The binder covers a surface of helices and a connecting loop on its target, a CopG family ribbon-helix-helix protein from unclassified Euryarchaeota. Nonpolar side chains lie there among charged and polar groups. All structures and effects on binding described here come from computation, with nothing measured at the bench.

The target sequence: MDTVKSLRLPDDLLKSVRYLAKRERLDESTAIRQLLALGTAEYAVRLYREGKITLNEAAELASVAPREMIDILLDHGVKGNITVSQARKALEYVLEAQASSHKTIHT

The starting design, a 71-residue minibinder: SEENDDSLLTPEQALSLFVRAARAYRRIKNAGSVPPDLAESGEILEEYLEELEAGAPPDPDQLSFAVQALQ

Here is the predicted structure of the unmutated complex.
């Protein structure tokens, strides 16, 4: 659902919007949305690198699916560096949750 | 030893651990009782597992991110 907003833009930003709109053959509203998408993705990557937000929070901020956010992170050189210890703990968590979800009887 | 715990995953380890975690999540989901704090990260695993099963295996770094997100 879209919301209408009225904004006053500095002339320099408006020139950038118009340049993108002309080059990509878009109306100005679409050009603004594309520039905002680039900016929110960049900001999400920055916050993720700083350890301030999770992967899912970064995806929400960038308005993309979480796996799309993984690709954005990799494109910015952010690696999926985890240790064997971290990966085992993550797997154990899921395996314990699986065991609990299948239990129906206590003995 | 303890230093093996600080080693980064190899591509082969990332795939193996990912498949085990993703299959476990799928069973939880099929049982209808996904814990709320697992649901966000678990769906990332499910999406990658579907791609792997379709013959389009994800990049090992993608799999490592998916496993990391489980916590």
């Amino acid at each position: 659902m879209d919301t209408v907003k009225s904004l006053r833009l500095p002339d320099d930003l408006l020139k950038s919007v118009r340049y993108l709109a002309k080059r990509e053959r878009l109306d100005e509203s679409t050009a603004i949305r594309q520039l905002l998408a680039l900016g929110t993705a960049e900001y999400a990557v920055r916050l993720y690198r700083e350890g301030k937000i999770t992967l899912n929070e970064a995806a929400e901020l960038a308005s993309v699916a979480p796996r799309e956010m993984i690709d954005i992170l990799l494109d910015h050189g952010v690696k999926g560096n985890i240790t064997v210890s971290q990966a085992r703990k993550a797997l154990e968590y899921v395996l314990e949750a699986q065991a609990s979800s299948h239990k129906t009887i206590h003995t | 030893s303890e230093e093996n715990d600080d080693s980064l995953l190899t591509p082969e380890q990332a795939l193996s651990l990912f498949v085990r975690a993703a299959r476990a999540y799928r069973r939880i989901k099929n049982a209808g009782s996904v814990p709320p704090d697992l649901a966000e990260s678990g769906e990332i695993l499910e999406e990658y597992l579907e791609e792997l099963e379709a013959g389009a295996p994800p990049d090992p770094d993608q799999l490592s991110f998916a496993v990391q997100a489980l916590q």

Each round changes the template, meaning the best design so far, and is judged against it.

Round 1. Binder L38, in helix 2, rests against target Y93. Does L38F represent an improvement in predicted binding?

Prediction: No, a regression. The phenylalanine reaches target V94 and A97 as well as Y93, but binder R27 loses target Q98. Making room for the ring may disturb the neighboring helix.

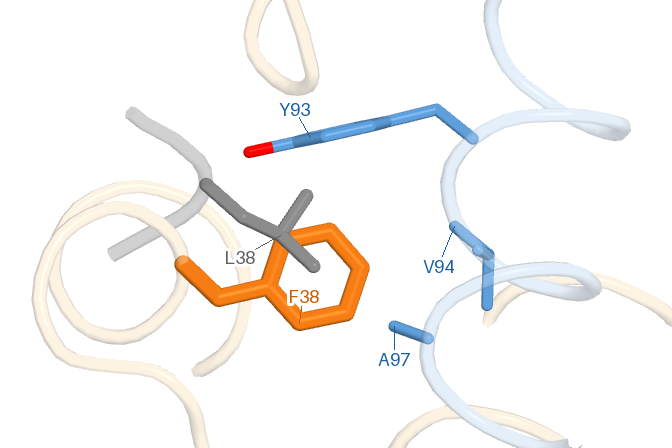
L38F beside target Y93, V94 and A97, with the old side chain gray, the new one orange and target residues blue. Here and below, any dashes link polar atoms that lie close in one sampled model; the text counts only contacts that most of the models share.

Round 2. Binder L70, in helix 3, lies against target A90 and V94. Does L70W improve modelled binding?

Prediction: No, it makes binding far worse. Tryptophan meets the same target residues, so its bulk brings no new partner and probably fits this patch poorly.

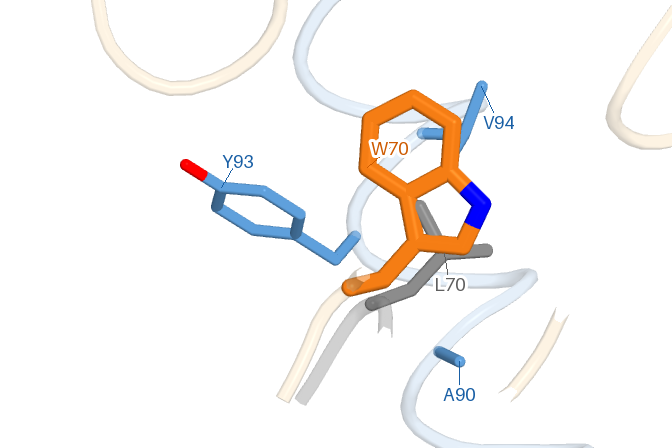
L70W with target A90, Y93 and V94.

Round 3. Is the computed interaction likely to be reinforced by L38W, which again replaces the binder leucine touching target Y93?

Prediction: No, likely undermined. Tryptophan hydrogen bonds to target Y93 and touches V94 and A97, and new hydrogen bonds appear elsewhere. However, binder R27, V67 and L70 lose target Q98, A87 and A90, respectively. Both aromatic replacements seem to gain local contact at the expense of the wider fit.

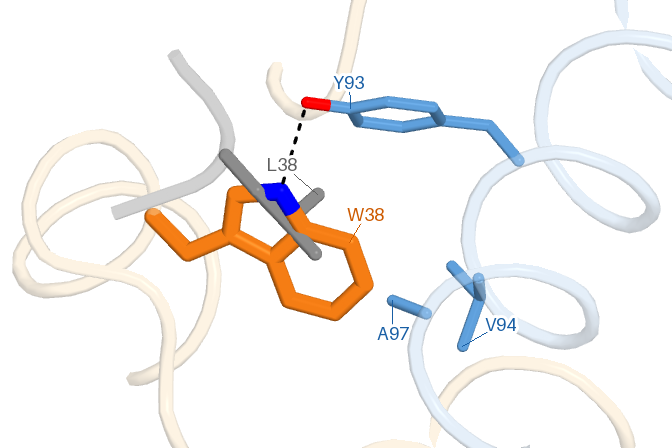
L38W with target Y93, V94 and A97.

Round 4. Binder Y48, in helix 2, contacts target R67 and I70, while binder L70 contacts target A90 and V94. Does Y48L/L70Q retain less predicted affinity than the template?

Prediction: Yes, far less. No reliable bound arrangement emerges, so the new contacts are unknown. Removing a ring from one patch and making another polar could both hurt, but their effects cannot be separated.

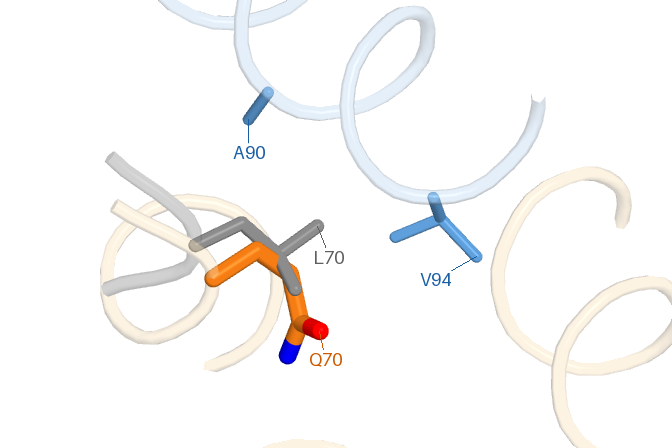
L70Q with target A90 and V94.

Round 5. Binder L9, in the N-terminal loop, forms a backbone hydrogen bond with target I82 and nestles among I82, V84 and A87. True or false: L9K would boost the expected affinity.

Prediction: False; affinity drops sharply. Lysine finds no lasting partner. Binder D5 and S7 lose their backbone bonds to target S85 and V84, and binder D6 pairs with V84 instead. A charge is probably unwelcome in this nonpolar site, pushing the loop out of register.

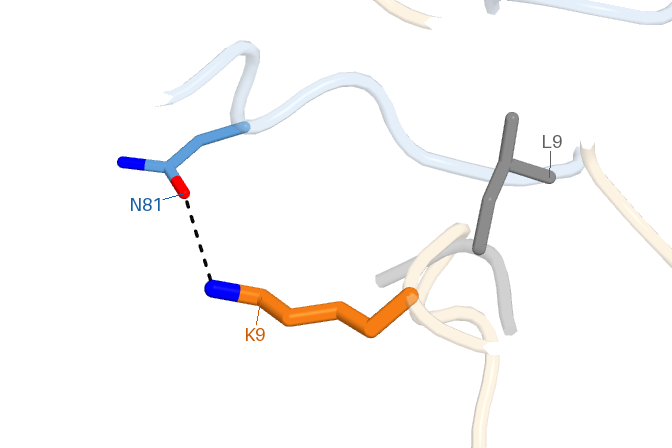
L9K near target N81, with the old binder laid onto the new pose.

Round 6. Binder R20, in helix 1, touches target L91. Binder F65, in helix 3, fills a pocket lined by target Y48, I70, L73, L74, V78, K79 and G80. How does R20E/F65P stack up against the template on predicted binding?

Prediction: Far behind it. The binder can no longer be placed with confidence. Proline removes the ring and may distort helix 3, while glutamate reverses a charge, so either could contribute.

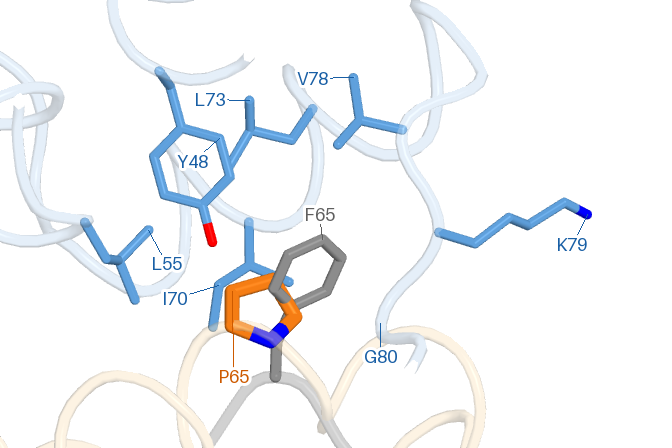
F65P laid onto the earlier design's pose, among target Y48, L55, I70, L73, V78, K79 and G80.

Round 7. Binder E40, in helix 2, touches target N56. Does E40K represent an improvement in computed binding?

Prediction: No; binding is neither better nor worse. Lysine leans on target P66 instead, and binder D61 gains a hydrogen bond to the backbone of target G80. The sign of the charge here appears to matter little.

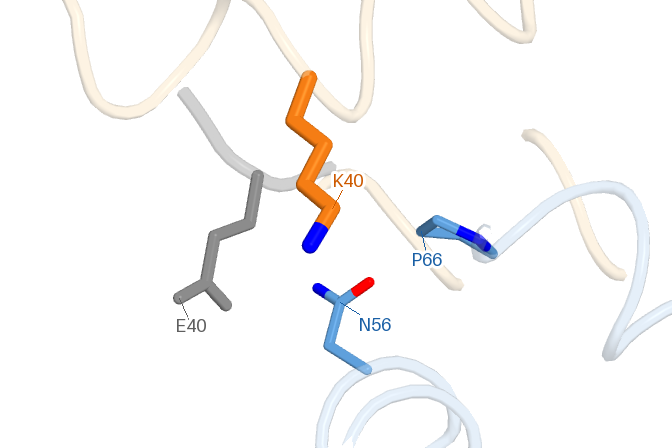
E40K with target N56 and P66.

Round 8. Binder D5, in the N-terminal loop, pairs backbones with target S85, and binder A66, in helix 3, only grazes target I70. Does D5Y/A66W improve predicted binding?

Prediction: No, it makes binding much worse. Tyrosine holds no stable contact. Tryptophan reaches target A90 and L91, but neighboring binder F65 loses target V78. The cause could be the missing backbone bond, crowding by tryptophan, or both.

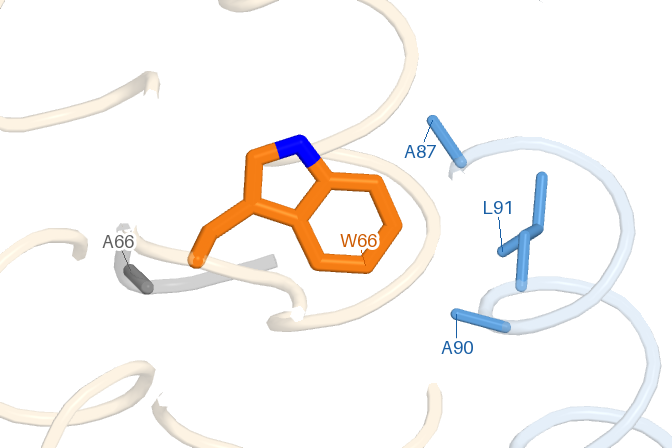
A66W with target A87, A90 and L91.

Round 9. Binder L17, in helix 1, scarcely reaches target A87 and L91. Is the modelled interaction likely to be reinforced by L17F?

Prediction: Yes, likely reinforced. Phenylalanine settles against target V84, A87, R88 and L91, and binder L9 adds a contact with target T83. The ring probably fills space that leucine leaves empty, burying nonpolar surface without displacing other contacts. L17F joins the template.

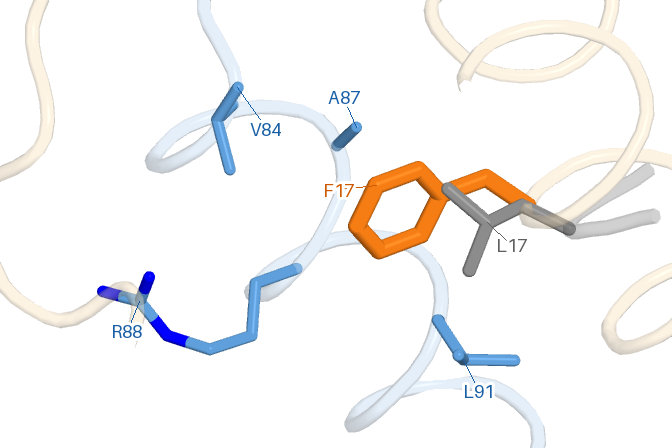
L17F with target V84, A87, R88 and L91.

Round 10. L70Y replaces the binder leucine resting on target A90 and V94. Does this variant retain less expected affinity than the template?

Prediction: Yes, it retains less. Tyrosine keeps those partners, adds target Y93 and hydrogen bonds to the backbone of A90, so the contacts do not explain the loss. Taken with L70W, the result suggests that leucine's shape suits this site better than a large ring.

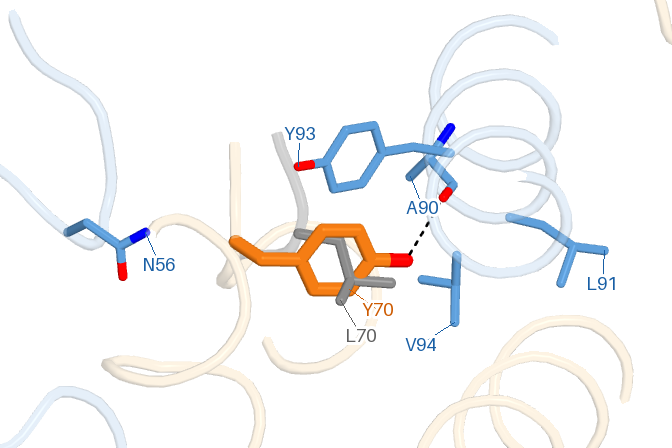
L70Y with target A90, Y93, V94 and their neighbors.

Round 11. Binder L8, in the N-terminal loop, lies against target N81. True or false: L8F would boost predicted affinity.

Prediction: False; affinity stays about level. The ring spreads over target N81, I82 and T83, and binder D5 gains a salt bridge to target R88. Leucine may already supply what this position needs, and it stays in the template.

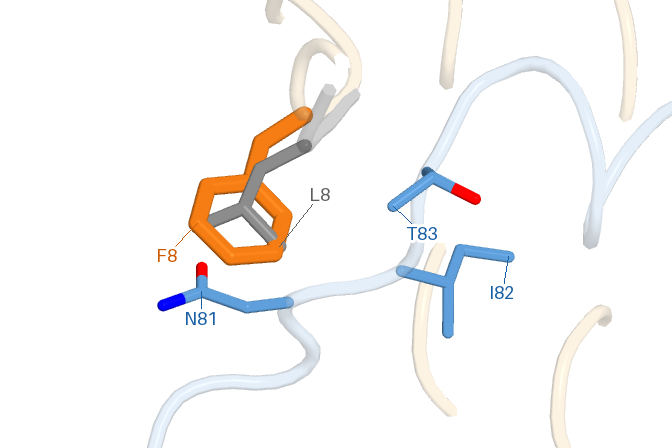
L8F with target N81, I82 and T83.

Round 12. Binder E51, in helix 2, forms a salt bridge with target R67. How does E51D compare with the template on computed binding?

Prediction: Ahead of it. Aspartate keeps the bridge, while binder L8, E40 and Q68 gain contacts with target T83, N56 and G80, respectively, and binder L9 loses T83. The shorter side chain may let the binder seat itself a little differently. E51D is carried forward.

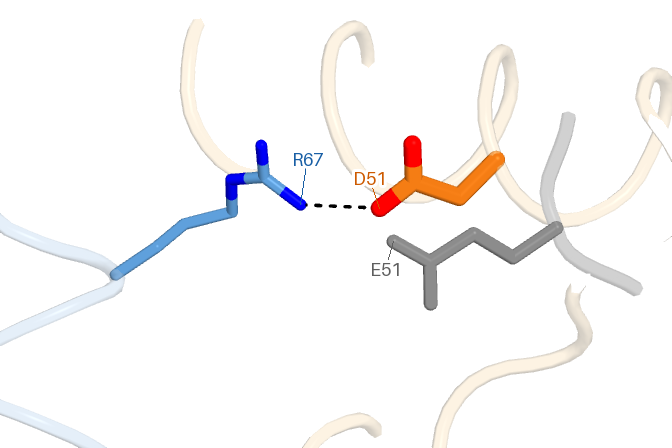
E51D with target R67.

Round 13. In helix 3, binder Q62 touches target I70 and hydrogen bonds to D71, while binder V67 touches target A87. Does Q62K/V67L represent an improvement in modelled binding?

Prediction: Yes, an improvement. Lysine lies along target L74, and leucine reaches target I82 and A90. Binder S33 gains target S101, although binder D51 loses its bridge to target R67. Better nonpolar packing is a plausible reason, but neither change can be credited alone. Both enter the template.

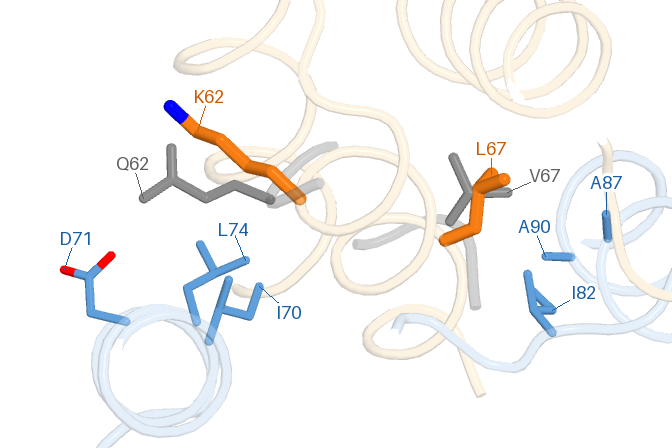
Q62K/V67L with target I70, D71, L74, I82, A87 and A90.

Round 14. Binder Q71, at the C-terminus, hydrogen bonds to the backbone of target Q86 and touches A90. Does Q71A improve predicted binding?

Prediction: No, it's roughly neutral. Alanine gives up those contacts and merely brushes target N56. A hydrogen bond at a chain end, competing with water, is probably worth little.

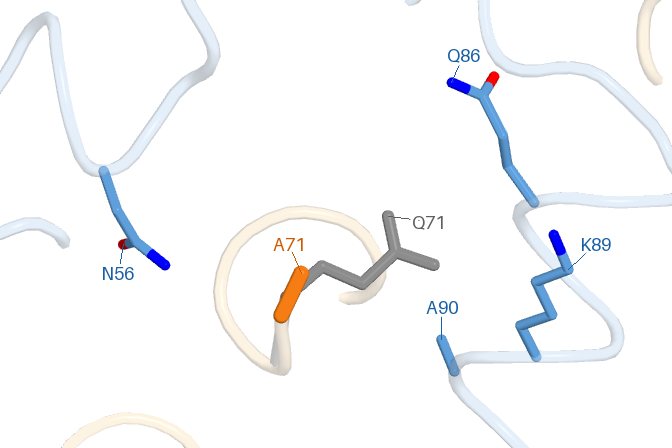
Q71A with target N56, Q86, K89 and A90.

Round 15. Binder F65 occupies the pocket around target Y48, I70, L73 and L74. Is the computed interaction likely to be reinforced by F65V?

Prediction: No, likely severely undermined. Valine touches only target L55 and I70, and binder D5, S33 and E47 lose packing elsewhere. It seems too short to fill the pocket, and this lone change points to F65 as an anchor.

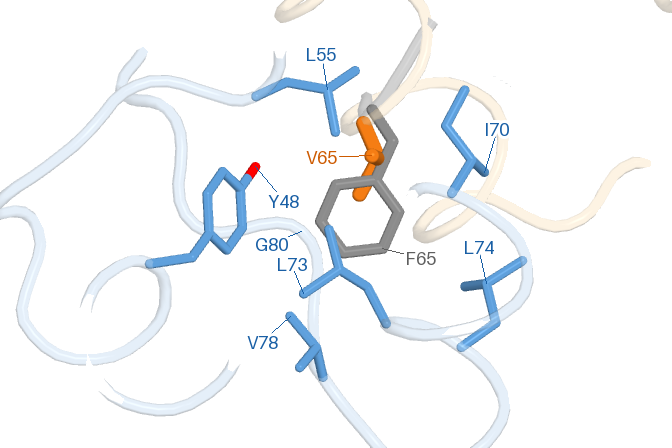
F65V with target Y48, L55, I70, L73, L74, V78 and G80.

Round 16. L8G removes the binder side chain that rests on target N81. Does this variant retain less predicted affinity than the template?

Prediction: Yes, much less. Glycine hardly meets target I82 and V84, binder L9 loses its backbone bond to I82, and binder S64 leaves target G80. Since leucine and phenylalanine both serve here, a substantial side chain probably steadies a loop that glycine makes too flexible.

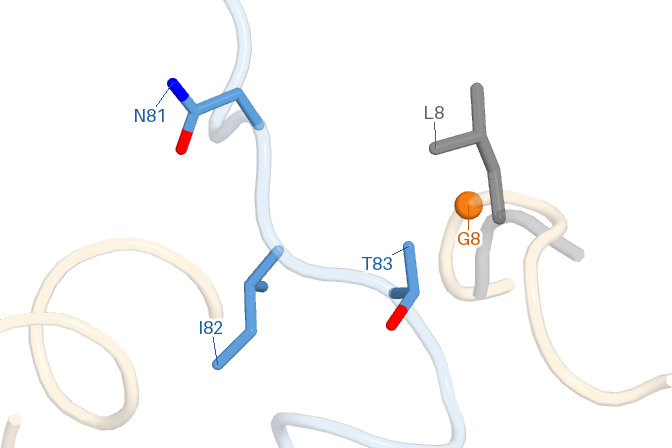
L8G with target N81, I82 and T83.

Round 17. Binder S33, in the loop after helix 1, touches target S101. True or false: S33T would boost the expected affinity.

Prediction: False; affinity stays about level. Threonine only skims target S101, suggesting that this peripheral contact contributes little.

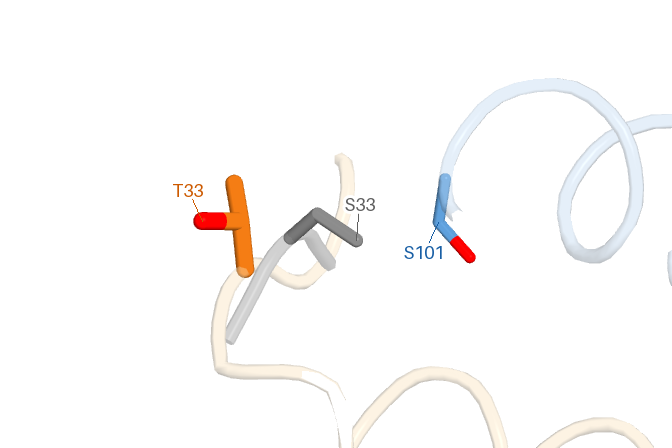
S33T with target S101.

Round 18. Binder K62 lies along target L74. How does K62L stack up against the template on modelled binding?

Prediction: Roughly level. Leucine keeps that contact, while binder A21 gains target L91 and binder S33 loses target S101. Lysine's hydrocarbon stem, which leucine can mimic, probably matters more here than its charge.

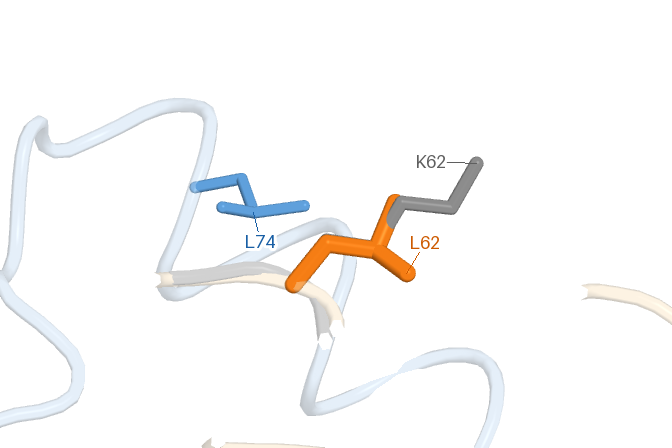
K62L with target L74.

Round 19. Binder S7, in the N-terminal loop, pairs backbones with target V84. Does S7F represent an improvement in predicted binding?

Prediction: No; binding is about the same. The backbone bond survives, though binder D5 and F17 lose packing against target S85 and V84, respectively. This position appears to work mainly through its main chain.

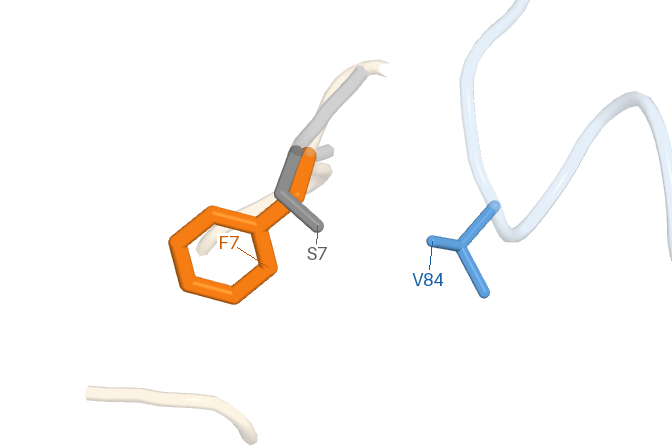
S7F with target V84.

The best design is the template from round 13, carrying L17F/E51D/Q62K/V67L, and it is predicted to bind far better than the start.

Its sequence: SEENDDSLLTPEQALSFFVRAARAYRRIKNAGSVPPDLAESGEILEEYLEDLEAGAPPDPDKLSFALQALQ

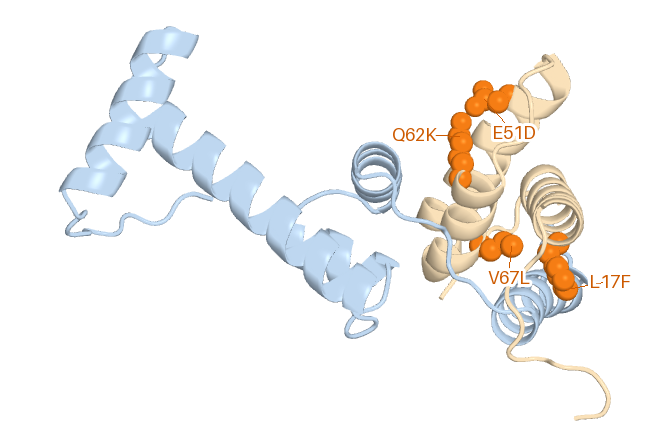
The whole final complex, with the target pale blue, the binder pale orange and the side chains of L17F/E51D/Q62K/V67L as orange spheres.

Against this target, the predictions favor nonpolar side chains sized to their sites. Binder position 65 needs a large one, with phenylalanine filling the pocket around target Y48, I70, L73 and L74. Phenylalanine also suits binder position 17, against target V84, A87, R88 and L91. At binder positions 38 and 70, facing target A90, Y93 and V94, leucine is preferred to the aromatic rings tried.

They also favor a binder loop paired by its backbone with target I82, V84 and S85, supported by leucine at binder position 9 and leucine or phenylalanine at 8. Aspartate is preferred to glutamate at binder position 51, although its salt bridge is absent from the best design. Binder L67 does well together with lysine or leucine at 62, and positions 7, 33, 40 and 71 tolerate the changes tried.

The things to avoid in the binder are a charge at 9, glycine at 8, a small residue at 65 and large rings at 38 or 70, along with the combinations Y48L/L70Q, R20E/F65P and D5Y/A66W. Extra contacts alone are a poor guide to predicted binding, because a larger side chain can touch more of the target while spoiling the fit elsewhere.